The target is a ubiquitin-like domain-containing protein from Paramecium.

Target sequence, possibly one domain of the protein: MNQRFKCCTNESIQDRFTIIVENHENDRDYIEVTLNEKIFDVKKRIFNQQINPAKSQLYFKRTKLQNDQTIKDCQLKQDSMVYIIYGDNISE

Starting nanobody, numbered sequentially along its chain: EVQLVESGGGLVQAGGSLRLSCVASGIDLESDLLAWYRQPPGNERDWVATIDDELELYADSVKGRFTVSRDNAKNTLYLQMNSLEPEDTATYYCWDWYEQIWGQGTLVTVSS

Backbone model:
């Protein structure tokens, strides 16, 4: 009675994992995230900088990640590679 | 057949200005993450500026002198370069993140 397996649902969903964030200079940071965390909050701790979420963008594959999305909404998982643009800029 | 074609390079005196263009075909540039890079003679390719639909970012060495922009109606990315210095001498390339493609480059030479 102790062996109940489902072929598709027996795996635990990893709630906490590491993503890899790379910038234009190929610097990498390794960021621990949780599934329900917002992209807005993740941006604030990349590179140990107070990155302004309104003045930065994250990209995963061919998709821009929106600040109000969760890590789960973006389908990020362990070792997902994301690209960030950020820093002081001159708005036009 | 996606292509990026840079133009507008040339010889200019220090303190001068030059505008580079990057014309895209086979894709629409609207909302794409686009960038300018440059490769000085004998050196690695360096980042210059990046633009998307919300942000413009510049390398510290060009901030306040260079302006990136785009004209979606002409499907063209621009780089306005002012107060040019001999250290700005390089081949300038445009780049599209979504397509992962580069243009052929345009040479800018800044004489003292």

All structures and outcomes here come from computed predictions of the interface, not from measurements.

## Round 1: T50V and E56K

What happens when the binder's CDR2 loop takes both T50V and E56K?

Result: Predicted binding is much stronger, and this design becomes the running best. Thr50 only grazes target Ile85, whereas the similarly sized but nonpolar Val50 rests against it. Glu56 has no lasting partner, while Lys56 forms a backbone-to-backbone hydrogen bond with target Ser91. Binder Leu55 and Leu57 also gain contacts with target Ile90 and His24, respectively. Neither substitution can be credited alone.

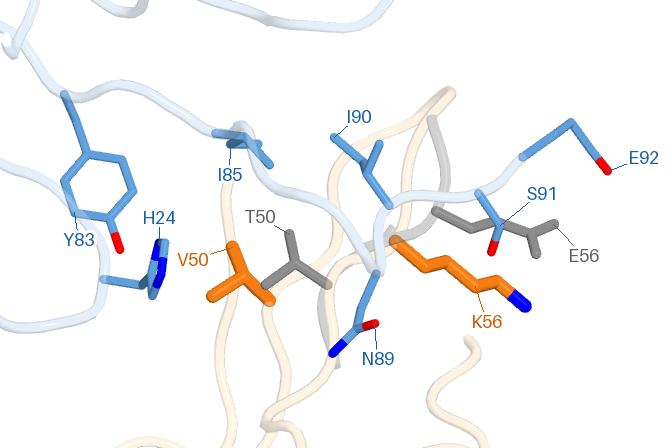
T50V and E56K, with old side chains in gray, new ones in orange, and target residues including Ile85, Ser91 and Glu92 in blue. In every panel, a dashed line is a polar contact in that particular model; some don't hold up in repeat predictions, and the text doesn't count them.

## Round 2: V50I

How does V50I, which adds a carbon to this CDR2 side chain, fare?

Result: Predicted binding is weaker, so Val50 stays. Ile50 keeps the contact with target Ile85 and reaches target His24, but binder Asp52 loses its packing against target Tyr59 and Ile85. The extra bulk may nudge the loop out of place.

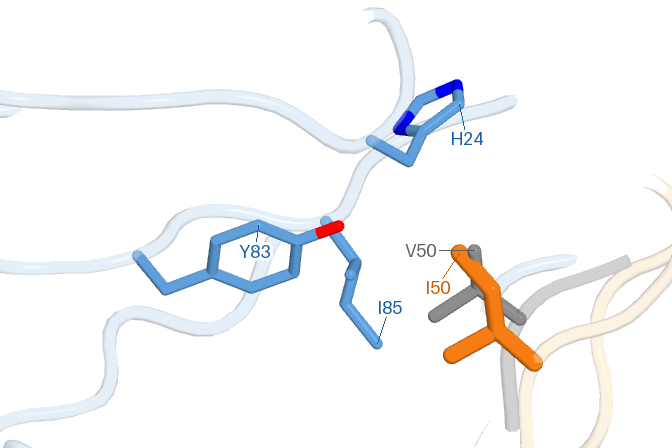
V50I beside target His24, Tyr83 and Ile85.

## Round 3: L33R

What does L33R do in CDR1?

Result: It makes predicted binding much weaker and is dropped. Leu33 nestles against target Tyr59, Tyr83 and Ile85, a largely hydrophobic patch of strand residues. The arginine variant cannot be placed reliably, so its contacts are unknown, but burying a charge there is probably costly.

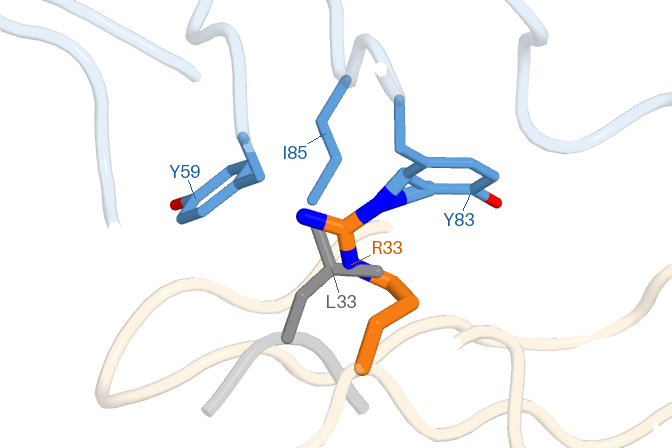
L33R with target Tyr59, Tyr83 and Ile85.

## Round 4: D28R

What follows from reversing a CDR1 charge with D28R?

Result: Predicted binding is essentially unchanged, and Asp28 stays. The aspartate only brushes target Arg62, and the arginine finds no consistent partner. This position seems too peripheral for its charge to matter much.

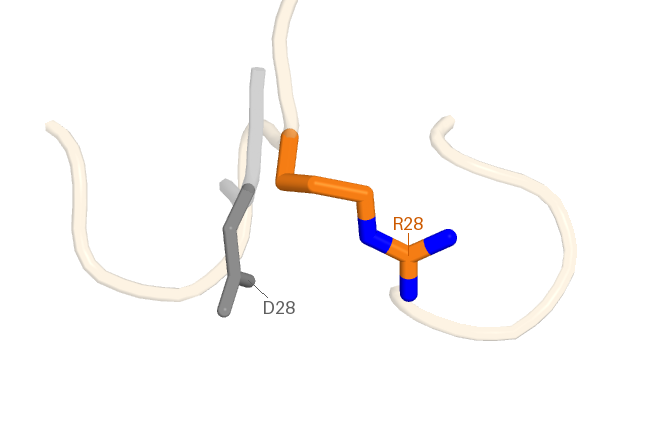
D28R, with no target residue close enough to draw.

## Round 5: D32E

What if D32E lengthens an acidic side chain in CDR1?

Result: Predicted binding is stronger, and Glu32 joins the running best. Both acids lie against target Arg62 and form a salt bridge with it. Elsewhere, binder Tyr58 gains a backbone hydrogen bond with target Asn89. The longer side chain may meet the arginine more comfortably, though its contacts alone do not explain the gain.

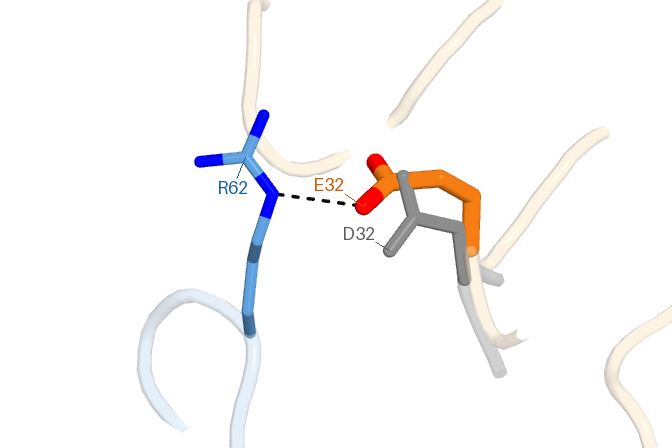
D32E next to target Arg62.

## Round 6: S31G

How does the design respond when S31G removes a CDR1 side chain?

Result: There is little change in predicted binding, and Ser31 is kept. Serine and glycine both make only glancing contact with target Tyr59, so the hydroxyl appears to contribute little.

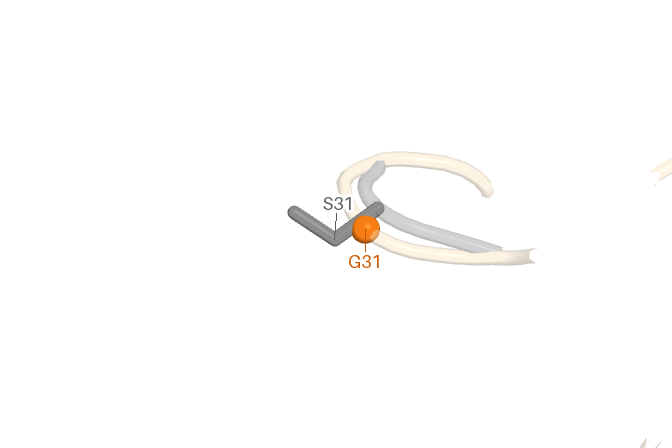
S31G, with no target residue near enough to show.

## Round 7: E54R

What comes of E54R, a charge reversal in CDR2?

Result: Predicted binding is stronger, and Arg54 is carried forward. Glu54 hydrogen-bonds to target Gln57 and forms a salt bridge with target Lys64. Arg54 trades these for hydrogen bonds to the backbone of target Ala54 and Ser56, and lies against target Glu92. Its length and hydrogen-bond donors plausibly suit those backbone oxygens, with the nearby acid complementing its charge.

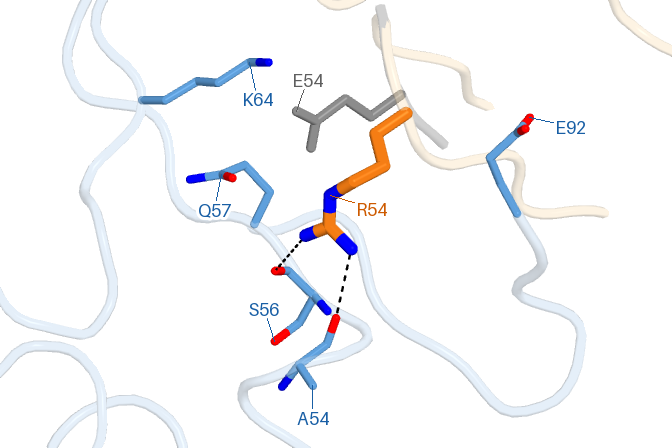
E54R among target Ala54, Ser56, Gln57, Lys64 and Glu92.

## Round 8: I51Y and D52N

What do the adjacent CDR2 substitutions I51Y and D52N do together?

Result: Predicted binding is much weaker, and neither is kept. Tyr51 lacks even the faint contact Ile51 makes with target Ile85. Asn52 retains the aspartate's hydrogen bond to target Tyr59 but not its packing. Binder Asp53 loses its salt bridge with target Lys64, and Arg54 its bonds to the target backbone. The loop seems disturbed, though either substitution could be responsible.

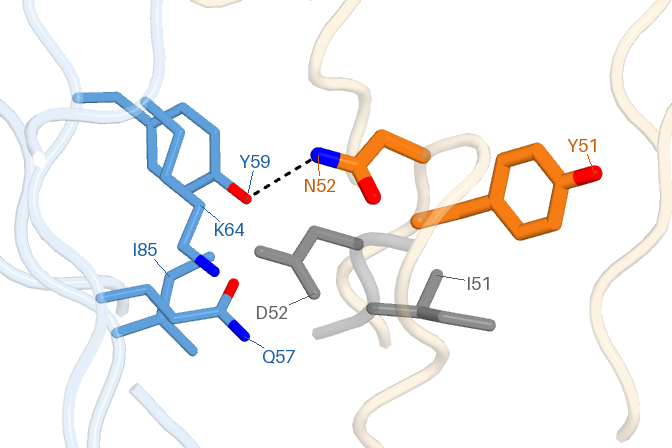
I51Y and D52N with target Gln57, Tyr59, Lys64 and Ile85.

## Round 9: R54D

What happens when R54D puts a short acid in CDR2?

Result: Predicted binding becomes much weaker, so Arg54 remains. Asp54 forms a salt bridge with target Lys64 but gives up the contacts with target Ala54, Ser56 and Glu92. As with glutamate, that salt bridge appears to be worth less than what arginine reaches.

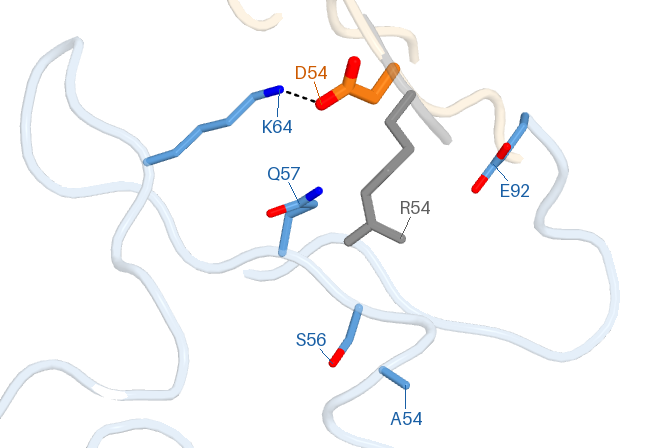
R54D with target Ala54, Ser56, Lys64 and Glu92.

## Round 10: I27L and Y98R

How does I27L in CDR1 fare alongside Y98R in CDR3?

Result: The pair gives much weaker predicted binding and is discarded. Leu27 loses only a marginal contact with target Arg62. Tyr98 lies along target Lys61 and Arg62, whereas Arg98 brings a positive charge close to the latter, whose salt bridge with binder Glu32 disappears. Repulsion is a likely cause, although Y98R is not tested alone.

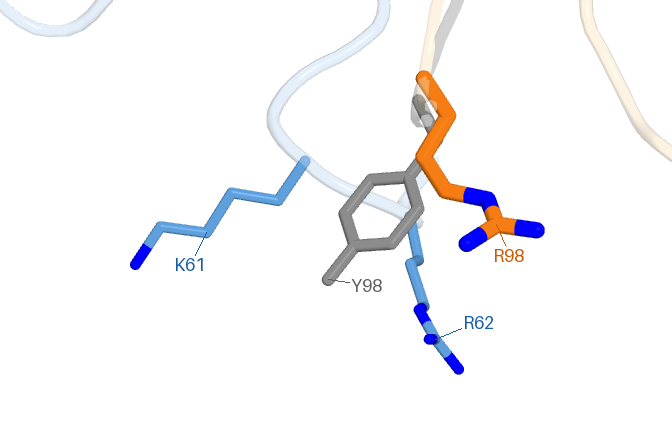
Y98R beside target Lys61 and Arg62.

## Round 11: R54Q

What does a neutral amide do in CDR2, through R54Q?

Result: Predicted binding is weaker, and the running best keeps Arg54. Gln54 hydrogen-bonds to target Gln57 and Lys64 in place of arginine's partners. Glutamate, aspartate and glutamine all engage that lysine and all trail arginine, suggesting that its alternative contacts matter more.

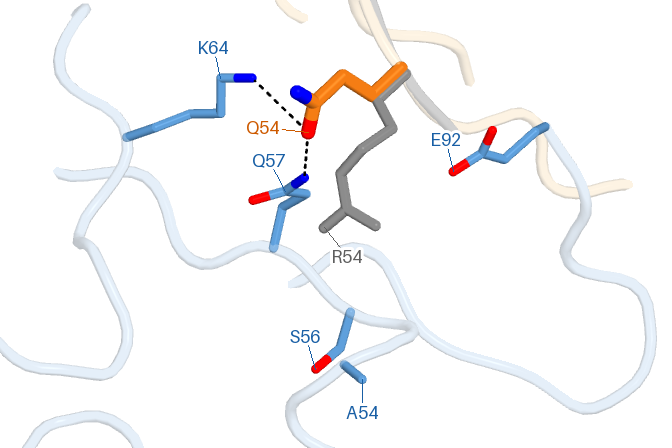
R54Q among target Ala54, Ser56, Gln57, Lys64 and Glu92.

## Round 12: V50H and A59S

What is the effect of combining V50H and A59S in CDR2?

Result: Predicted binding is much weaker, and both are dropped. His50 still meets target Ile85 and adds a hydrogen bond to target Tyr83, while Ser59 loses alanine's slight contact with target Asn89. Binder Leu57 and Trp97 part from target His24 and Val82, respectively. A polar ring may crowd this spot, but A59S could also contribute.

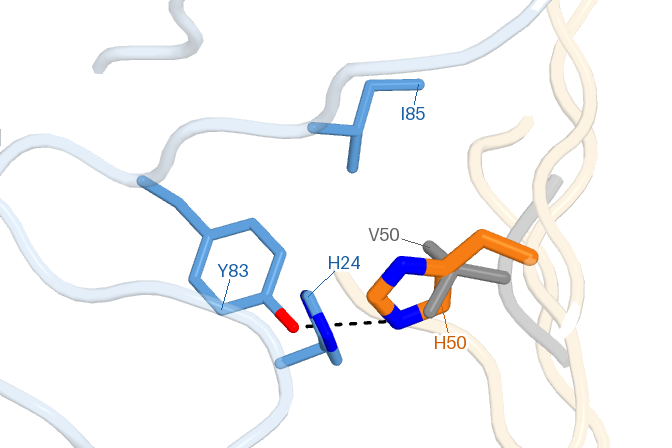
V50H near target His24, Tyr83 and Ile85.

## Round 13: Y98F

What if Y98F removes a hydroxyl from CDR3?

Result: Predicted binding stays about level, and Tyr98 is retained. Phe98 still leans on target Arg62, exchanging target Lys61 for Tyr59 as its other neighbor. With some contacts gained and others lost elsewhere, the hydroxyl seems dispensable.

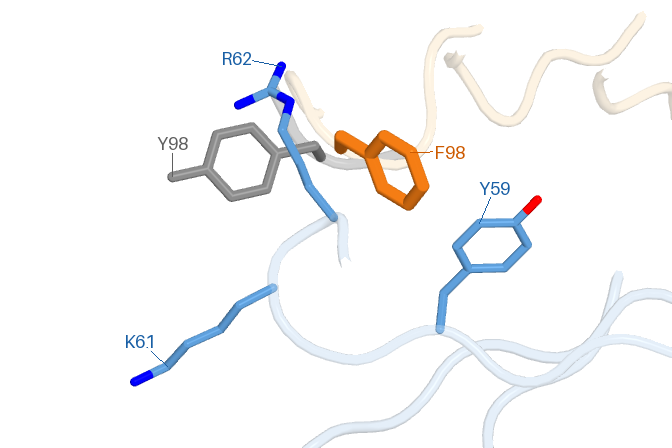
Y98F with target Tyr59, Lys61 and Arg62.

## Round 14: K56Y and Y98W

How do K56Y in CDR2 and Y98W in CDR3 perform together?

Result: They leave predicted binding weaker and are not adopted. Tyr56 preserves the backbone bond with target Ser91 and adds contact with target Glu92. Trp98 meets target Tyr59 and Arg62, as phenylalanine does. However, binder Leu33 loses target Tyr59 and binder Val50 loses target Ile85. Either larger ring might be shifting the hydrophobic center.

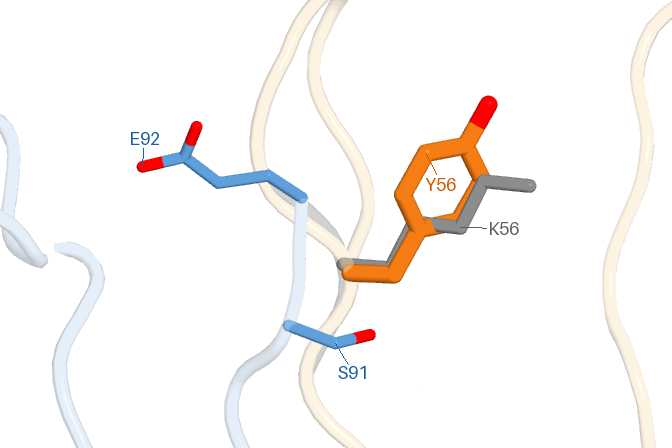
K56Y beside target Ser91 and Glu92.

## Round 15: V50A and L57G

What happens when V50A and L57G trim the CDR2 side chains?

Result: Predicted binding is much weaker, so the running best stands. Ala50 still contacts target Ile85. Leu57 spans target His24, Ile85, Tyr86, Gly87, Asn89 and Ile90, while Gly57 merely skims Tyr86 and Gly87. The backbone bond between binder Lys56 and target Ser91 also goes. Losing leucine looks like the larger cost, though the effects are not separated.

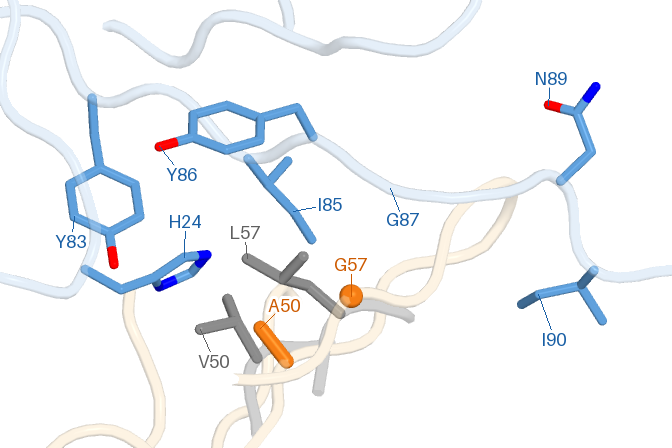
V50A and L57G with target residues including His24, Ile85, Tyr86, Gly87 and Ile90.

## Round 16: E99Y

What does E99Y, an aromatic in place of a CDR3 acid, do?

Result: Predicted binding is about the same, and Glu99 stays. Its salt bridge with target Arg62 gives way to a hydrogen bond and packing from Tyr99. These ways of holding the arginine appear roughly equivalent.

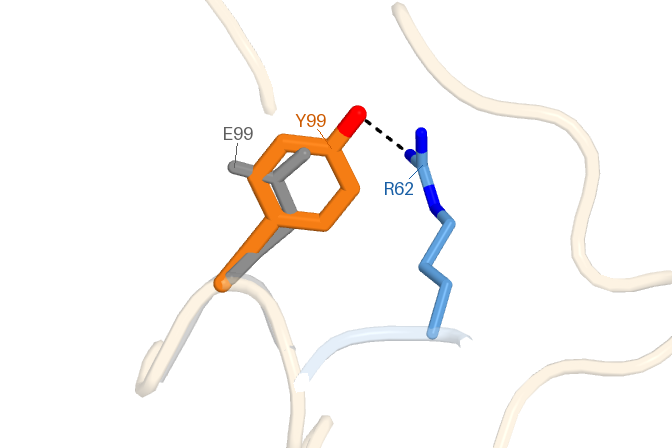
E99Y next to target Arg62.

## Round 17: L33E

How does L33E, which adds an acid to CDR1, turn out?

Result: Predicted binding is much weaker, and Leu33 remains. No dependable bound arrangement emerges for the variant. Since both charges fare badly, the patch of target Tyr59, Tyr83 and Ile85 probably needs a nonpolar partner here.

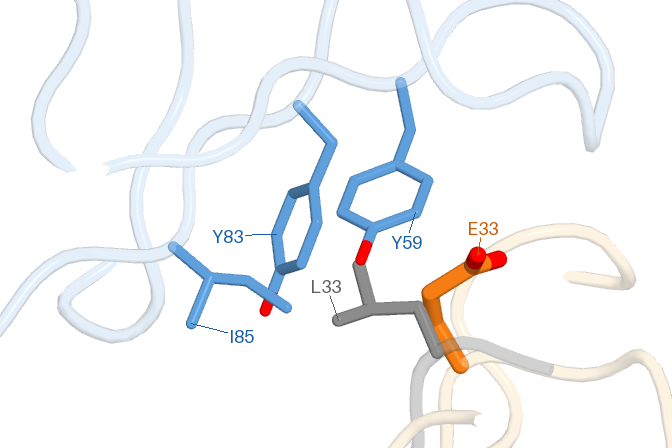
L33E with target Tyr59, Tyr83 and Ile85.

## Round 18: W97I

What follows when W97I puts a smaller hydrophobic residue in CDR3?

Result: The design has much weaker predicted binding, so Trp97 is kept. Tryptophan covers target Val82 and Tyr83 and hydrogen-bonds to the backbone of target Lys61. Of these, Ile97 retains only Tyr83, which binder Trp95 no longer contacts. Hydrophobicity alone seems insufficient without the broad ring and its NH donor.

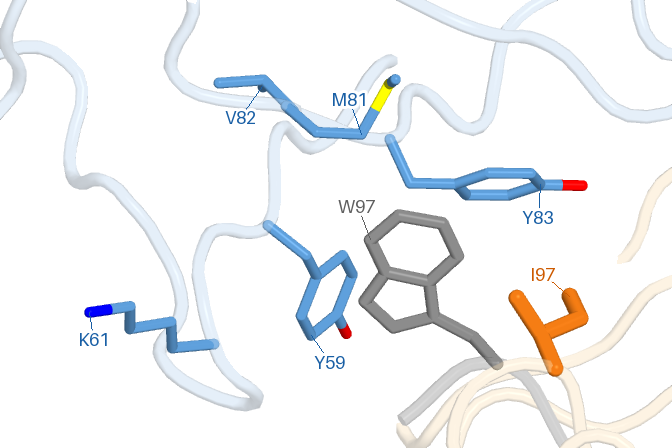
W97I among target Tyr59, Lys61, Met81, Val82 and Tyr83.

## The final design

The best design overall is that of round 7. It carries D32E, T50V, E54R and E56K, and its predicted binding is much stronger than that of the starting nanobody.

Final sequence: EVQLVESGGGLVQAGGSLRLSCVASGIDLESELLAWYRQPPGNERDWVAVIDDRLKLYADSVKGRFTVSRDNAKNTLYLQMNSLEPEDTATYYCWDWYEQIWGQGTLVTVSS

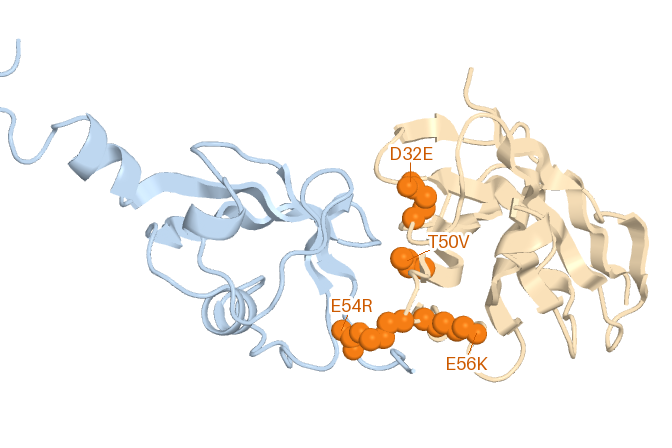
The final complex, with the target in pale blue, the binder in pale orange and side chains that differ from the start as orange spheres.

## What does this target want from a binder?

The predictions favor closely fitted nonpolar cover over target Tyr59, Tyr83 and Ile85. On the binder, that means leucine at 33, a compact valine at 50, tryptophan at 97, and leucine at 57 extending onto the target's adjoining loop.

Around this center, they favor surrounding target Arg62 with binder Glu32, tyrosine or phenylalanine at 98, and glutamate or tyrosine at 99. In CDR2, the favored design has Asp52 bonded to target Tyr59, Asp53 paired with target Lys64, Arg54 reaching the target backbone, and the backbone of Lys56 meeting target Ser91. Binder positions 28 and 31 are indifferent to the substitutions tried.

The predictions argue against a charge at binder position 33, a shorter acid or amide at 54, extra bulk at 50 and an aliphatic replacement at 97. Less certainly, because the evidence comes from paired substitutions, they also disfavor a positive charge at 98, glycine at 57 and changes to the Ile51–Asp52 segment.